Student: The target is acyl carrier protein from Pseudomonas.

Target sequence: MDITSDPETLIYSIVADKKHLPHSQMTRDKRFRDDLAVNSMDALEILIMVEDQFSIEIPDEVSIDFATVGQLIEHVEVSRYRPIK

Starting minibinder sequence: SPNLARYRAAAGRSVEGFSDEQVELVVKLGRELLRARGLRFDPNDPADVERFARKAVIILGPDELARMLEAMAQ

In silico complex, binder last:
Amino acid sequence: MDITSDPETLIYSIVADKKHLPHSQMTRDKRFRDDLAVNSMDALEILIMVEDQFSIEIPDEVSIDFATVGQLIEHVEVSRYRPIK
Amino acid sequence: SPNLARYRAAAGRSVEGFSDEQVELVVKLGRELLRARGLRFDPNDPADVERFARKAVIILGPDELARMLEAMAQ
């Protein structure tokens, strides 16, 4: 694991590497389809990579709702802090 | 494949209505795509089969997945 363990930095790297874009272009406001040309196969790969990177399971109904990179980052941040009831 | 019943049990409702050939292709897609990218996928691990099948159907949609599987068969 990278010593930072920062979800934002790691998710930016995953998305930028997948789309062959400079990491410096990544912001939370970037839209997967409209700004980054992420197609459905790209999205599948990105979500699986994020699940493996952070050892989480992204719920089915959330998987289709990410419009922006920031929404995915926010979900991962919440998942790492969500308490067991 | 001798593992077809196991794949259906692992994938559950995600592959409901799929033909036997389509179920085999979902597992083949997971093996080829994820292993080519260095990501974990073991077709003998029911959790891997379930995760991939569920994500593939939800993210691609059953109609889009069926079209992709048809294209792979050509």

Tutor: Every structure and effect we discuss comes from computer prediction, not measurement.

Student: The first step is p.Phe52Met, in helix 3 of the binder. The starting design has no reliable placement on the target, so the old contacts are unknown. Is predicted binding better after the swap, or not?

Tutor: Not. It's worse. Methionine replaces a rigid aromatic ring with a flexible chain, but this variant cannot be placed reliably either, so contacts offer no explanation. The starting design remains the incumbent, our best so far.

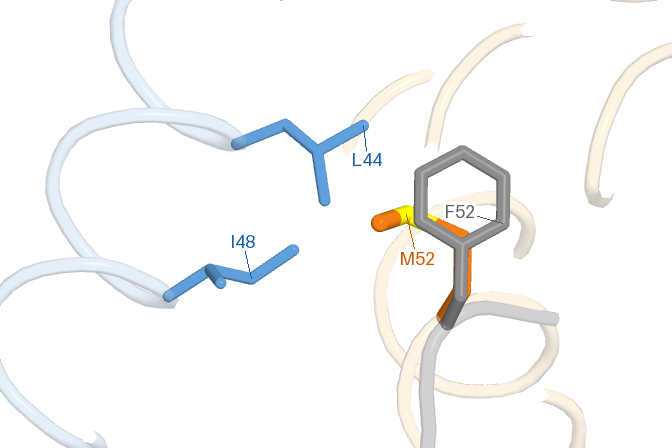
The binder's p.Phe52Met swap, with the old side chain in gray, the new one in orange, and target Leu44 and Ile48 in blue. Throughout, dashed lines are the polar contacts of just the one model drawn; the text goes by what most predictions agree on, which may be fewer bonds.

Student: Binder Arg54 is also in helix 3, its partners likewise unknown. Does the p.Arg54Tyr variant lose predicted affinity for the target?

Tutor: Yes, predicted affinity is lost, and the incumbent stays. Removing a positive charge may be costly against this acidic target, though there is no dependable complex to confirm that.

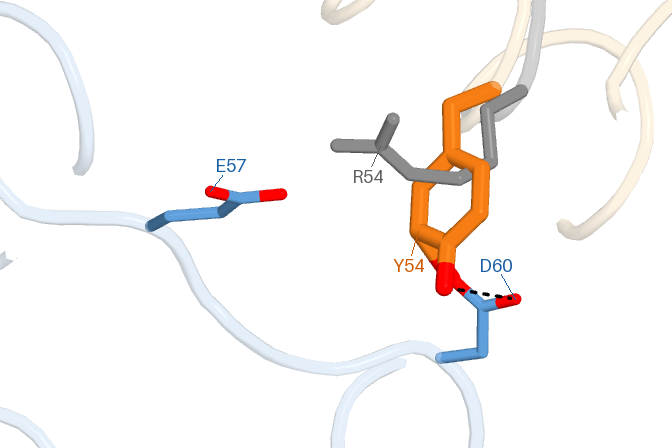
The binder's p.Arg54Tyr swap, with target Glu57 and Asp60.

Student: Next, p.Ile58Arg puts a charge in helix 3, replacing an isoleucine whose contacts are uncertain. Should this variant bind worse than the incumbent?

Tutor: No, it is predicted to bind better, and it becomes the incumbent. The binder now has a well-defined position, with its Arg58 hydrogen bonding to the backbone of target Asp60 and resting against target Asp60 and Ile64. A long side chain that donates hydrogen bonds may help settle it on this loop.

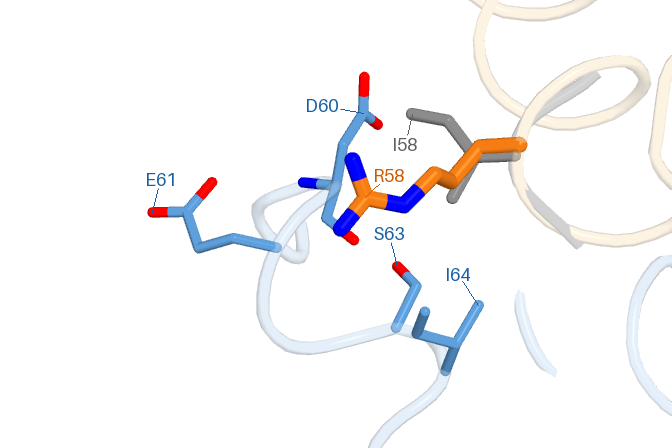
The binder's p.Ile58Arg swap, with target Asp60, Glu61, Ser63 and Ile64.

Student: Binder Leu34, in helix 2, touches target Ile48, while binder Arg54 forms salt bridges with target Glu57 and Asp60. How would you describe the impact of p.Leu34Gln with p.Arg54Trp?

Tutor: Strongly negative, the prediction says, so neither is kept. The complex is no longer well defined. Glutamine makes a hydrophobic contact polar, and tryptophan cannot form salt bridges; either or both could be responsible.

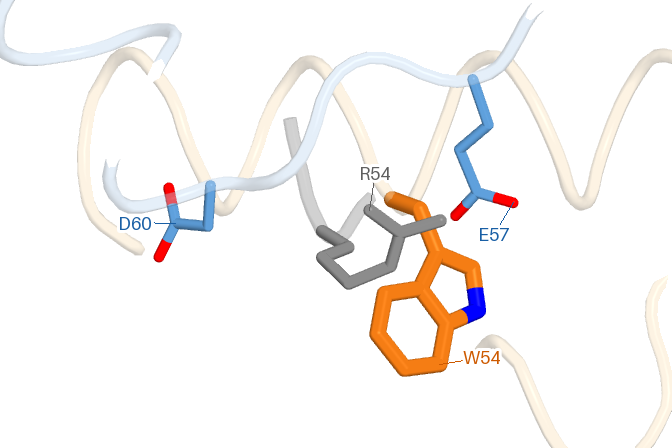
The binder's p.Arg54Trp swap, with target Glu57 and Asp60.

Student: Binder Arg58 lies against target Asp60 and Ile64. Is p.Arg58His likely to strengthen binding?

Tutor: No, it is predicted to be about neutral, and Arg58 stays. Histidine keeps the packing and backbone hydrogen bond with target Asp60 but misses Ile64. That suggests neither the Ile64 contact nor a full positive charge is essential here.

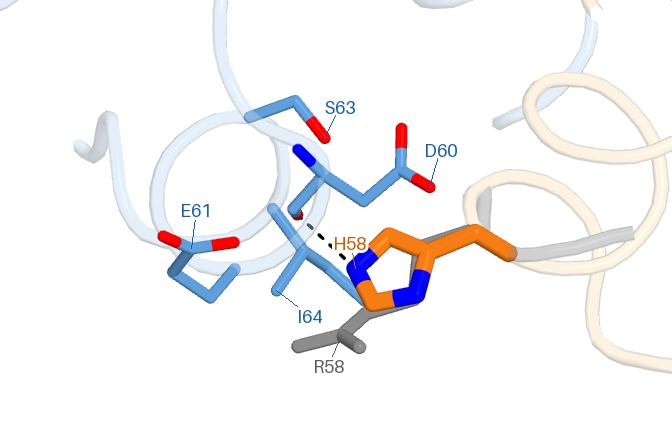
The binder's p.Arg58His swap, with target Asp60, Glu61, Ser63 and Ile64.

Student: In helix 3, binder Arg51 forms salt bridges with target Glu51 and Asp52 and hydrogen bonds to the backbone of target Ile48. Binder Leu60 touches target Ser40 and Leu44. Is binding better after p.Arg51His with p.Leu60Gln, or not?

Tutor: Not. It's predicted to be worse, and both are dropped. The binder's placement becomes uncertain. Lost salt bridges or a polar group beside target Leu44 might explain it, but this step cannot separate them.

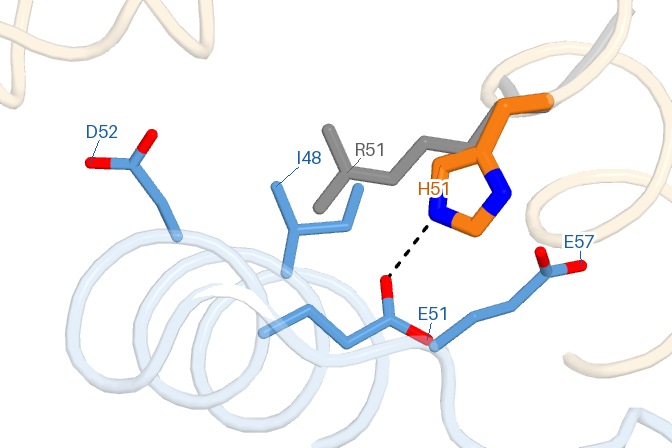
The binder's p.Arg51His swap, with target Ile48, Glu51, Asp52 and Glu57.

Student: Binder Leu34 sits against target Ile48. Does the p.Leu34Met variant lose affinity?

Tutor: No, predicted affinity is roughly preserved. Methionine still meets target Ile48, so another hydrophobic chain of similar size seems acceptable. Elsewhere, binder Arg51 loses its salt bridge to target Asp52, and binder Arg58 its contact with target Ile64, at little apparent cost. The incumbent keeps Leu34.

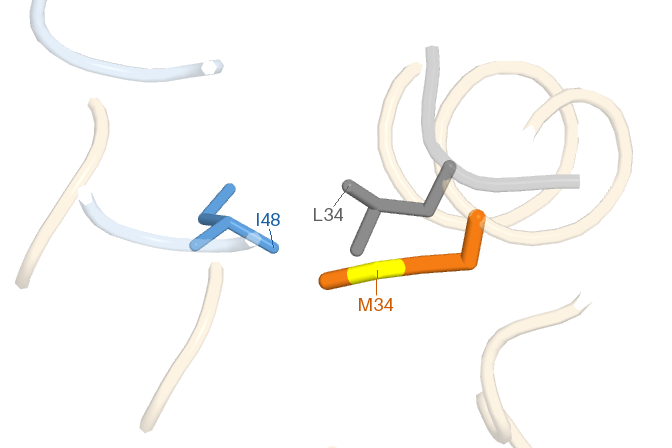
The binder's p.Leu34Met swap, with target Ile48.

Student: Binder Leu39, in a loop, contacts target Met49. As we decide what to keep, should we expect p.Leu39Trp to bind worse than the incumbent?

Tutor: Yes, worse in the prediction, so leucine stays. No trustworthy arrangement of the two proteins emerges. The large indole ring may not fit where leucine does.

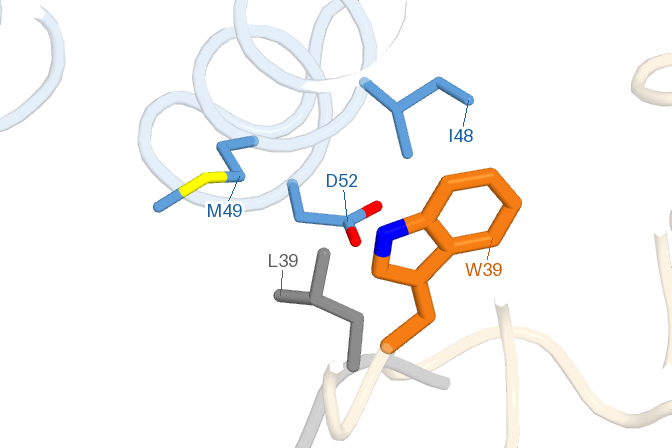
The binder's p.Leu39Trp swap, with target Ile48, Met49 and Asp52.

Student: Binder Arg51 pairs with target Glu51 and Asp52. Binder Lys55, in helix 3, pairs with target Glu51 and Asp60 and hydrogen bonds to the backbone of target Ile58. Binder Glu64, in helix 4, has no consistent partner. How would you describe the impact of p.Arg51His, p.Lys55Trp and p.Glu64His together?

Tutor: Very negative, by the prediction, and none is carried forward. The new contacts cannot be read reliably. Removing two positive charges that face acidic residues is a plausible cause, as is tryptophan's bulk, but no single swap can be blamed.

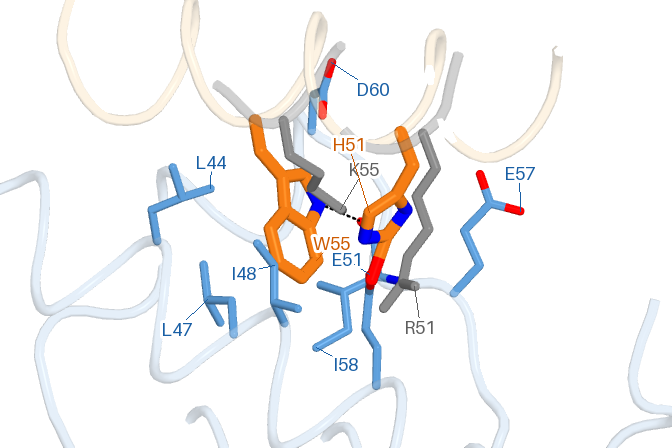
The binder's p.Lys55Trp and p.Arg51His swaps, with target Leu44, Leu47, Ile48, Glu51, Glu57, Ile58 and Asp60.

Student: Binder Leu39 touches target Met49, and binder Lys55 reaches target Glu51, Ile58 and Asp60. Is p.Leu39Trp with p.Lys55Arg likely to strengthen binding?

Tutor: No, it is predicted to weaken it greatly, and the incumbent stands. The binder again lacks a settled position. The tryptophan is unfavorable alone; the larger drop here hints that arginine adds a cost in this setting despite keeping the charge.

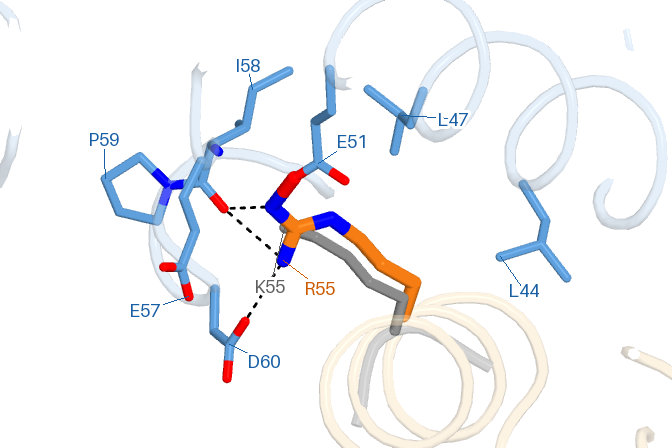
The binder's p.Lys55Arg swap, with target residues including Glu51, Glu57, Ile58 and Asp60.

Student: In helix 2, binder Leu33 touches target Met41 and Glu45, and binder Leu34 touches target Ile48. Binder Phe52 lies on target Leu44 and Ile48. Is binding better after p.Leu33Ile, p.Leu34Arg and p.Phe52Asn, or not?

Tutor: Not. Predicted binding is worse, and all three are discarded. With the complex unresolved, I can only infer that charged and polar replacements suit the target's hydrophobic Leu44 and Ile48 poorly. Each swap's share is unknown.

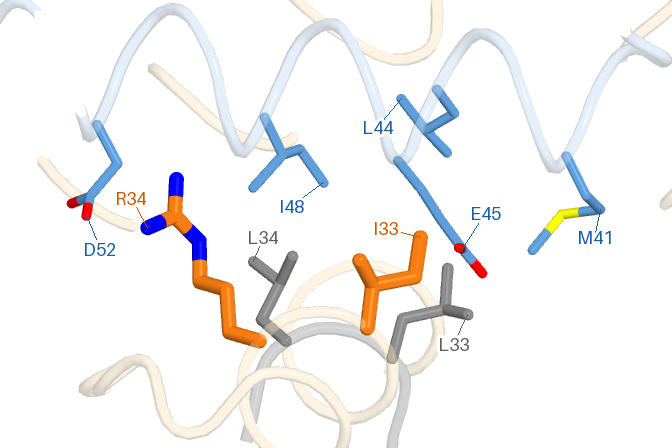
The binder's p.Leu33Ile and p.Leu34Arg swaps, with target Met41, Leu44, Glu45, Ile48 and Asp52.

Student: The swap p.Phe52Tyr adds a hydroxyl to the binder's ring over target Leu44 and Ile48. Does this variant lose affinity?

Tutor: Yes, computed affinity falls, so Phe52 stays. The docking becomes doubtful. The hydroxyl might crowd this patch or be buried without a hydrogen bond partner.

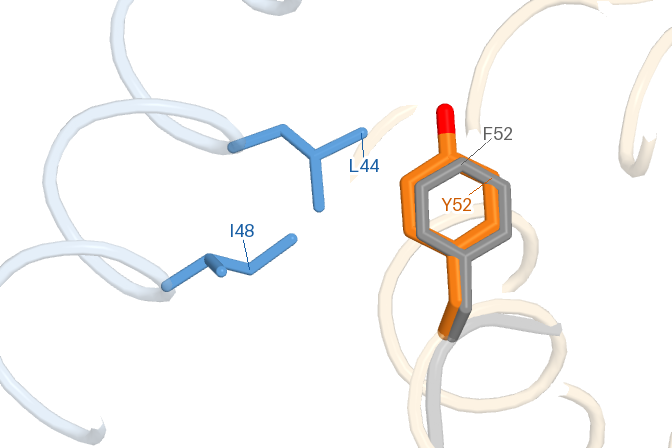
The binder's p.Phe52Tyr swap, with target Leu44 and Ile48.

Student: Binder Arg37, in helix 2, forms a salt bridge with target Glu45 and touches Met49, close to the target's positive Lys18. Binder Met68, in helix 4, touches target Met41. Should p.Arg37Ile with p.Met68Tyr bind worse than the incumbent?

Tutor: No, it is predicted to bind far better, and both swaps enter the incumbent. Binder Ile37 nestles against target Ile48 and Met49, and binder Tyr68 against target Met41. Binder Glu64 gains a hydrogen bond to target Ser40, while binder Arg51 loses both salt bridges. Isoleucine may extend the hydrophobic contact and relieve repulsion from target Lys18, and tyrosine offers a broad ring, but the credit belongs to the pair.

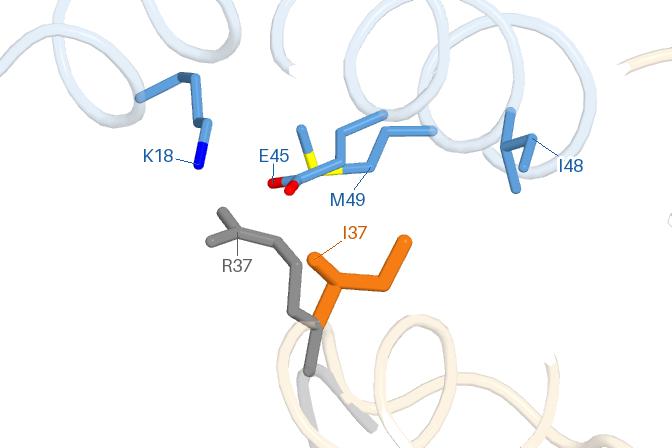
The binder's p.Arg37Ile swap, with target Lys18, Glu45, Ile48 and Met49.

Student: Binder Ala56, in helix 3, only grazes target Leu44. How would you describe the impact of p.Ala56Gln?

Tutor: Sharply negative in the prediction, so alanine stays. No clear binding arrangement remains. There is probably little room for a longer, polar side chain, so even a position with scant contact can be tightly constrained.

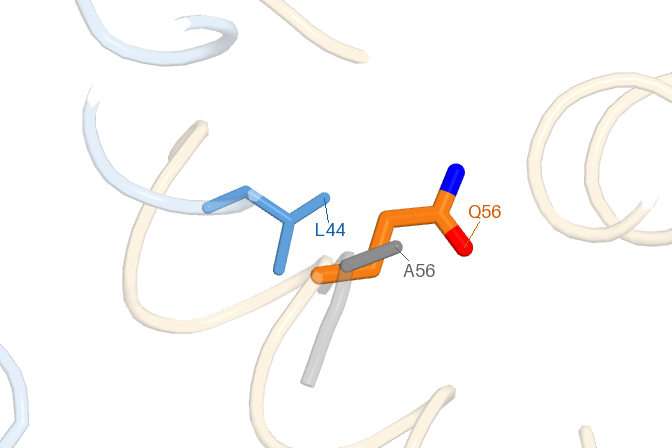
The binder's p.Ala56Gln swap, with target Leu44.

Student: Binder Lys55 now has a salt bridge to target Glu51, and binder Ile59, in helix 3, touches target Ala43, Leu44 and Leu47. Is p.Lys55Arg with p.Ile59Ala likely to strengthen binding?

Tutor: No, it is expected to weaken it, and neither is kept. Binder Arg55 retains the salt bridge, but binder Ala59 reaches only target Leu44. Binder Arg58 gains a salt bridge to target Asp60 and leaves target Ile64. Reduced hydrophobic packing is a likely cost, though the arginine swap may contribute too.

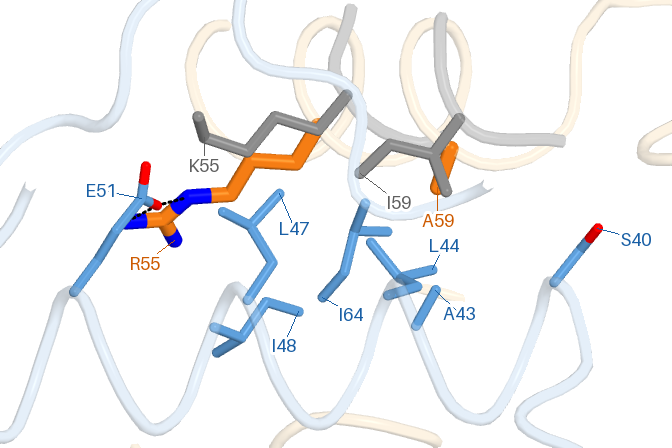
The binder's p.Ile59Ala and p.Lys55Arg swaps, with target residues including Ala43, Leu44, Leu47 and Glu51.

Student: Binder Ile59 still covers target Ala43, Leu44 and Leu47. Is binding better after p.Ile59Thr, or not?

Tutor: Not better; predicted binding is about unchanged, and Ile59 stays. Threonine touches target Ala43 and Leu44 but not Leu47, and binder Leu60 loses contact with target Met41. Being branched like isoleucine, threonine may preserve enough of its shape, and the Leu47 contact appears dispensable.

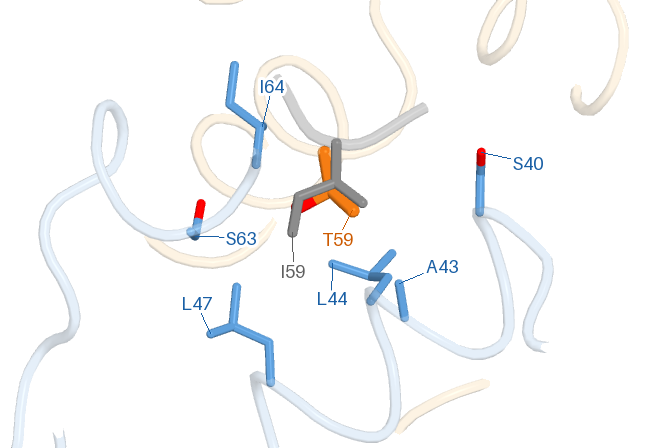
The binder's p.Ile59Thr swap, with target Ser40, Ala43, Leu44, Leu47, Ser63 and Ile64.

Student: Binder Pro2, in a loop, makes no lasting contact with the target, and binder Tyr68 rests on target Met41. Does the variant with p.Pro2Ser and p.Tyr68Met lose affinity?

Tutor: Yes, modelled affinity is lost, so the incumbent holds. Binder Met68 still touches target Met41, as binder Leu33 now does, while binder Arg58 loses target Ile64. Ser2 has no steady partner either, which points toward the tyrosine ring being useful, although an indirect effect of losing proline remains possible.

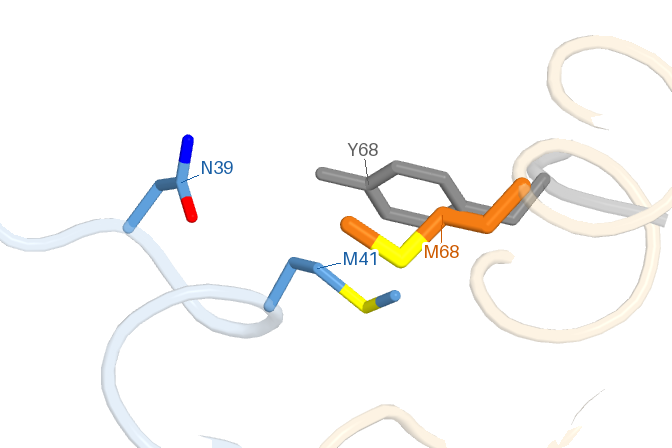
The binder's p.Tyr68Met swap, with target Asn39 and Met41.

Student: In the incumbent, binder Leu33 touches target Glu45, binder Arg51 has no stable partner, and binder Arg58 touches target Asp60 and Ile64. Should the variant with p.Leu33Arg, p.Arg51His and p.Arg58Ile bind worse?

Tutor: No, it is predicted to bind far better, and all three are kept. Binder Arg33 forms a salt bridge with target Glu45 and lies along Met41, despite nearing the target's Lys18. Binder His51 hydrogen bonds to target Glu51, and binder Ile58 leans on target Asp60. Binder Leu39 regains target Met49, while binder Lys55 loses its bridge to target Glu51 and gains a hydrogen bond to target Ser63.

The new polar contacts plausibly help, but no swap is isolated. Context seems to matter: His51 also appears in two unfavorable combinations, and Ile58 undoes an earlier favorable swap.

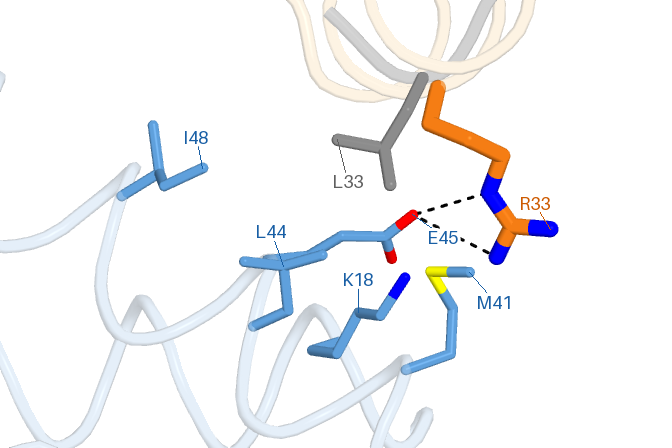
The binder's p.Leu33Arg swap, with target Lys18, Met41, Leu44, Glu45 and Ile48.

Student: Which design is best overall?

Tutor: This incumbent: SPNLARYRAAAGRSVEGFSDEQVELVVKLGRERLRAIGLRFDPNDPADVEHFARKAVIILGPDELARYLEAMAQ

Relative to the start, it carries p.Leu33Arg, p.Arg37Ile, p.Arg51His and p.Met68Tyr. It is predicted to bind far better, and its interface is modelled with confidence.

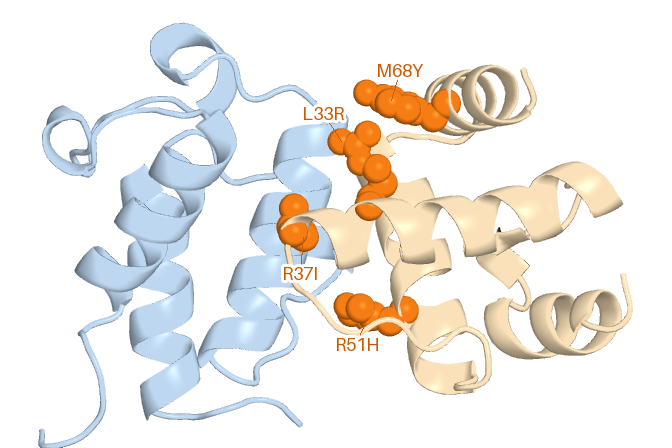
The whole final complex, with the target in pale blue, the binder in pale orange, and side chains that differ from the start as orange spheres.

Student: What does this target want from a binder?

Tutor: The predictions favor hydrophobic cover for the target's helical Met41, Leu44, Ile48 and Met49. Binder Leu29, Leu34, Ile37, Leu39, Phe52, Ile59, Leu60 and Tyr68 supply it, with methionine tolerated at 34 and threonine at 59.

Around that patch, they favor positive charges and hydrogen bond donors facing acids: binder Arg33 at target Glu45, binder His51 at target Glu51, binder Arg54 at target Glu57 and Asp60, and binder Lys55 at target Asp60. Binder position 58 accommodates arginine, histidine or isoleucine, depending on context.

In the binder, they disfavor tryptophan at 39, methionine or tyrosine at 52, tyrosine at 54, and glutamine in place of the small Ala56. Polar residues at 34 or 60, alanine at 59 and replacements for Lys55 also look risky, though that evidence comes only from combined swaps.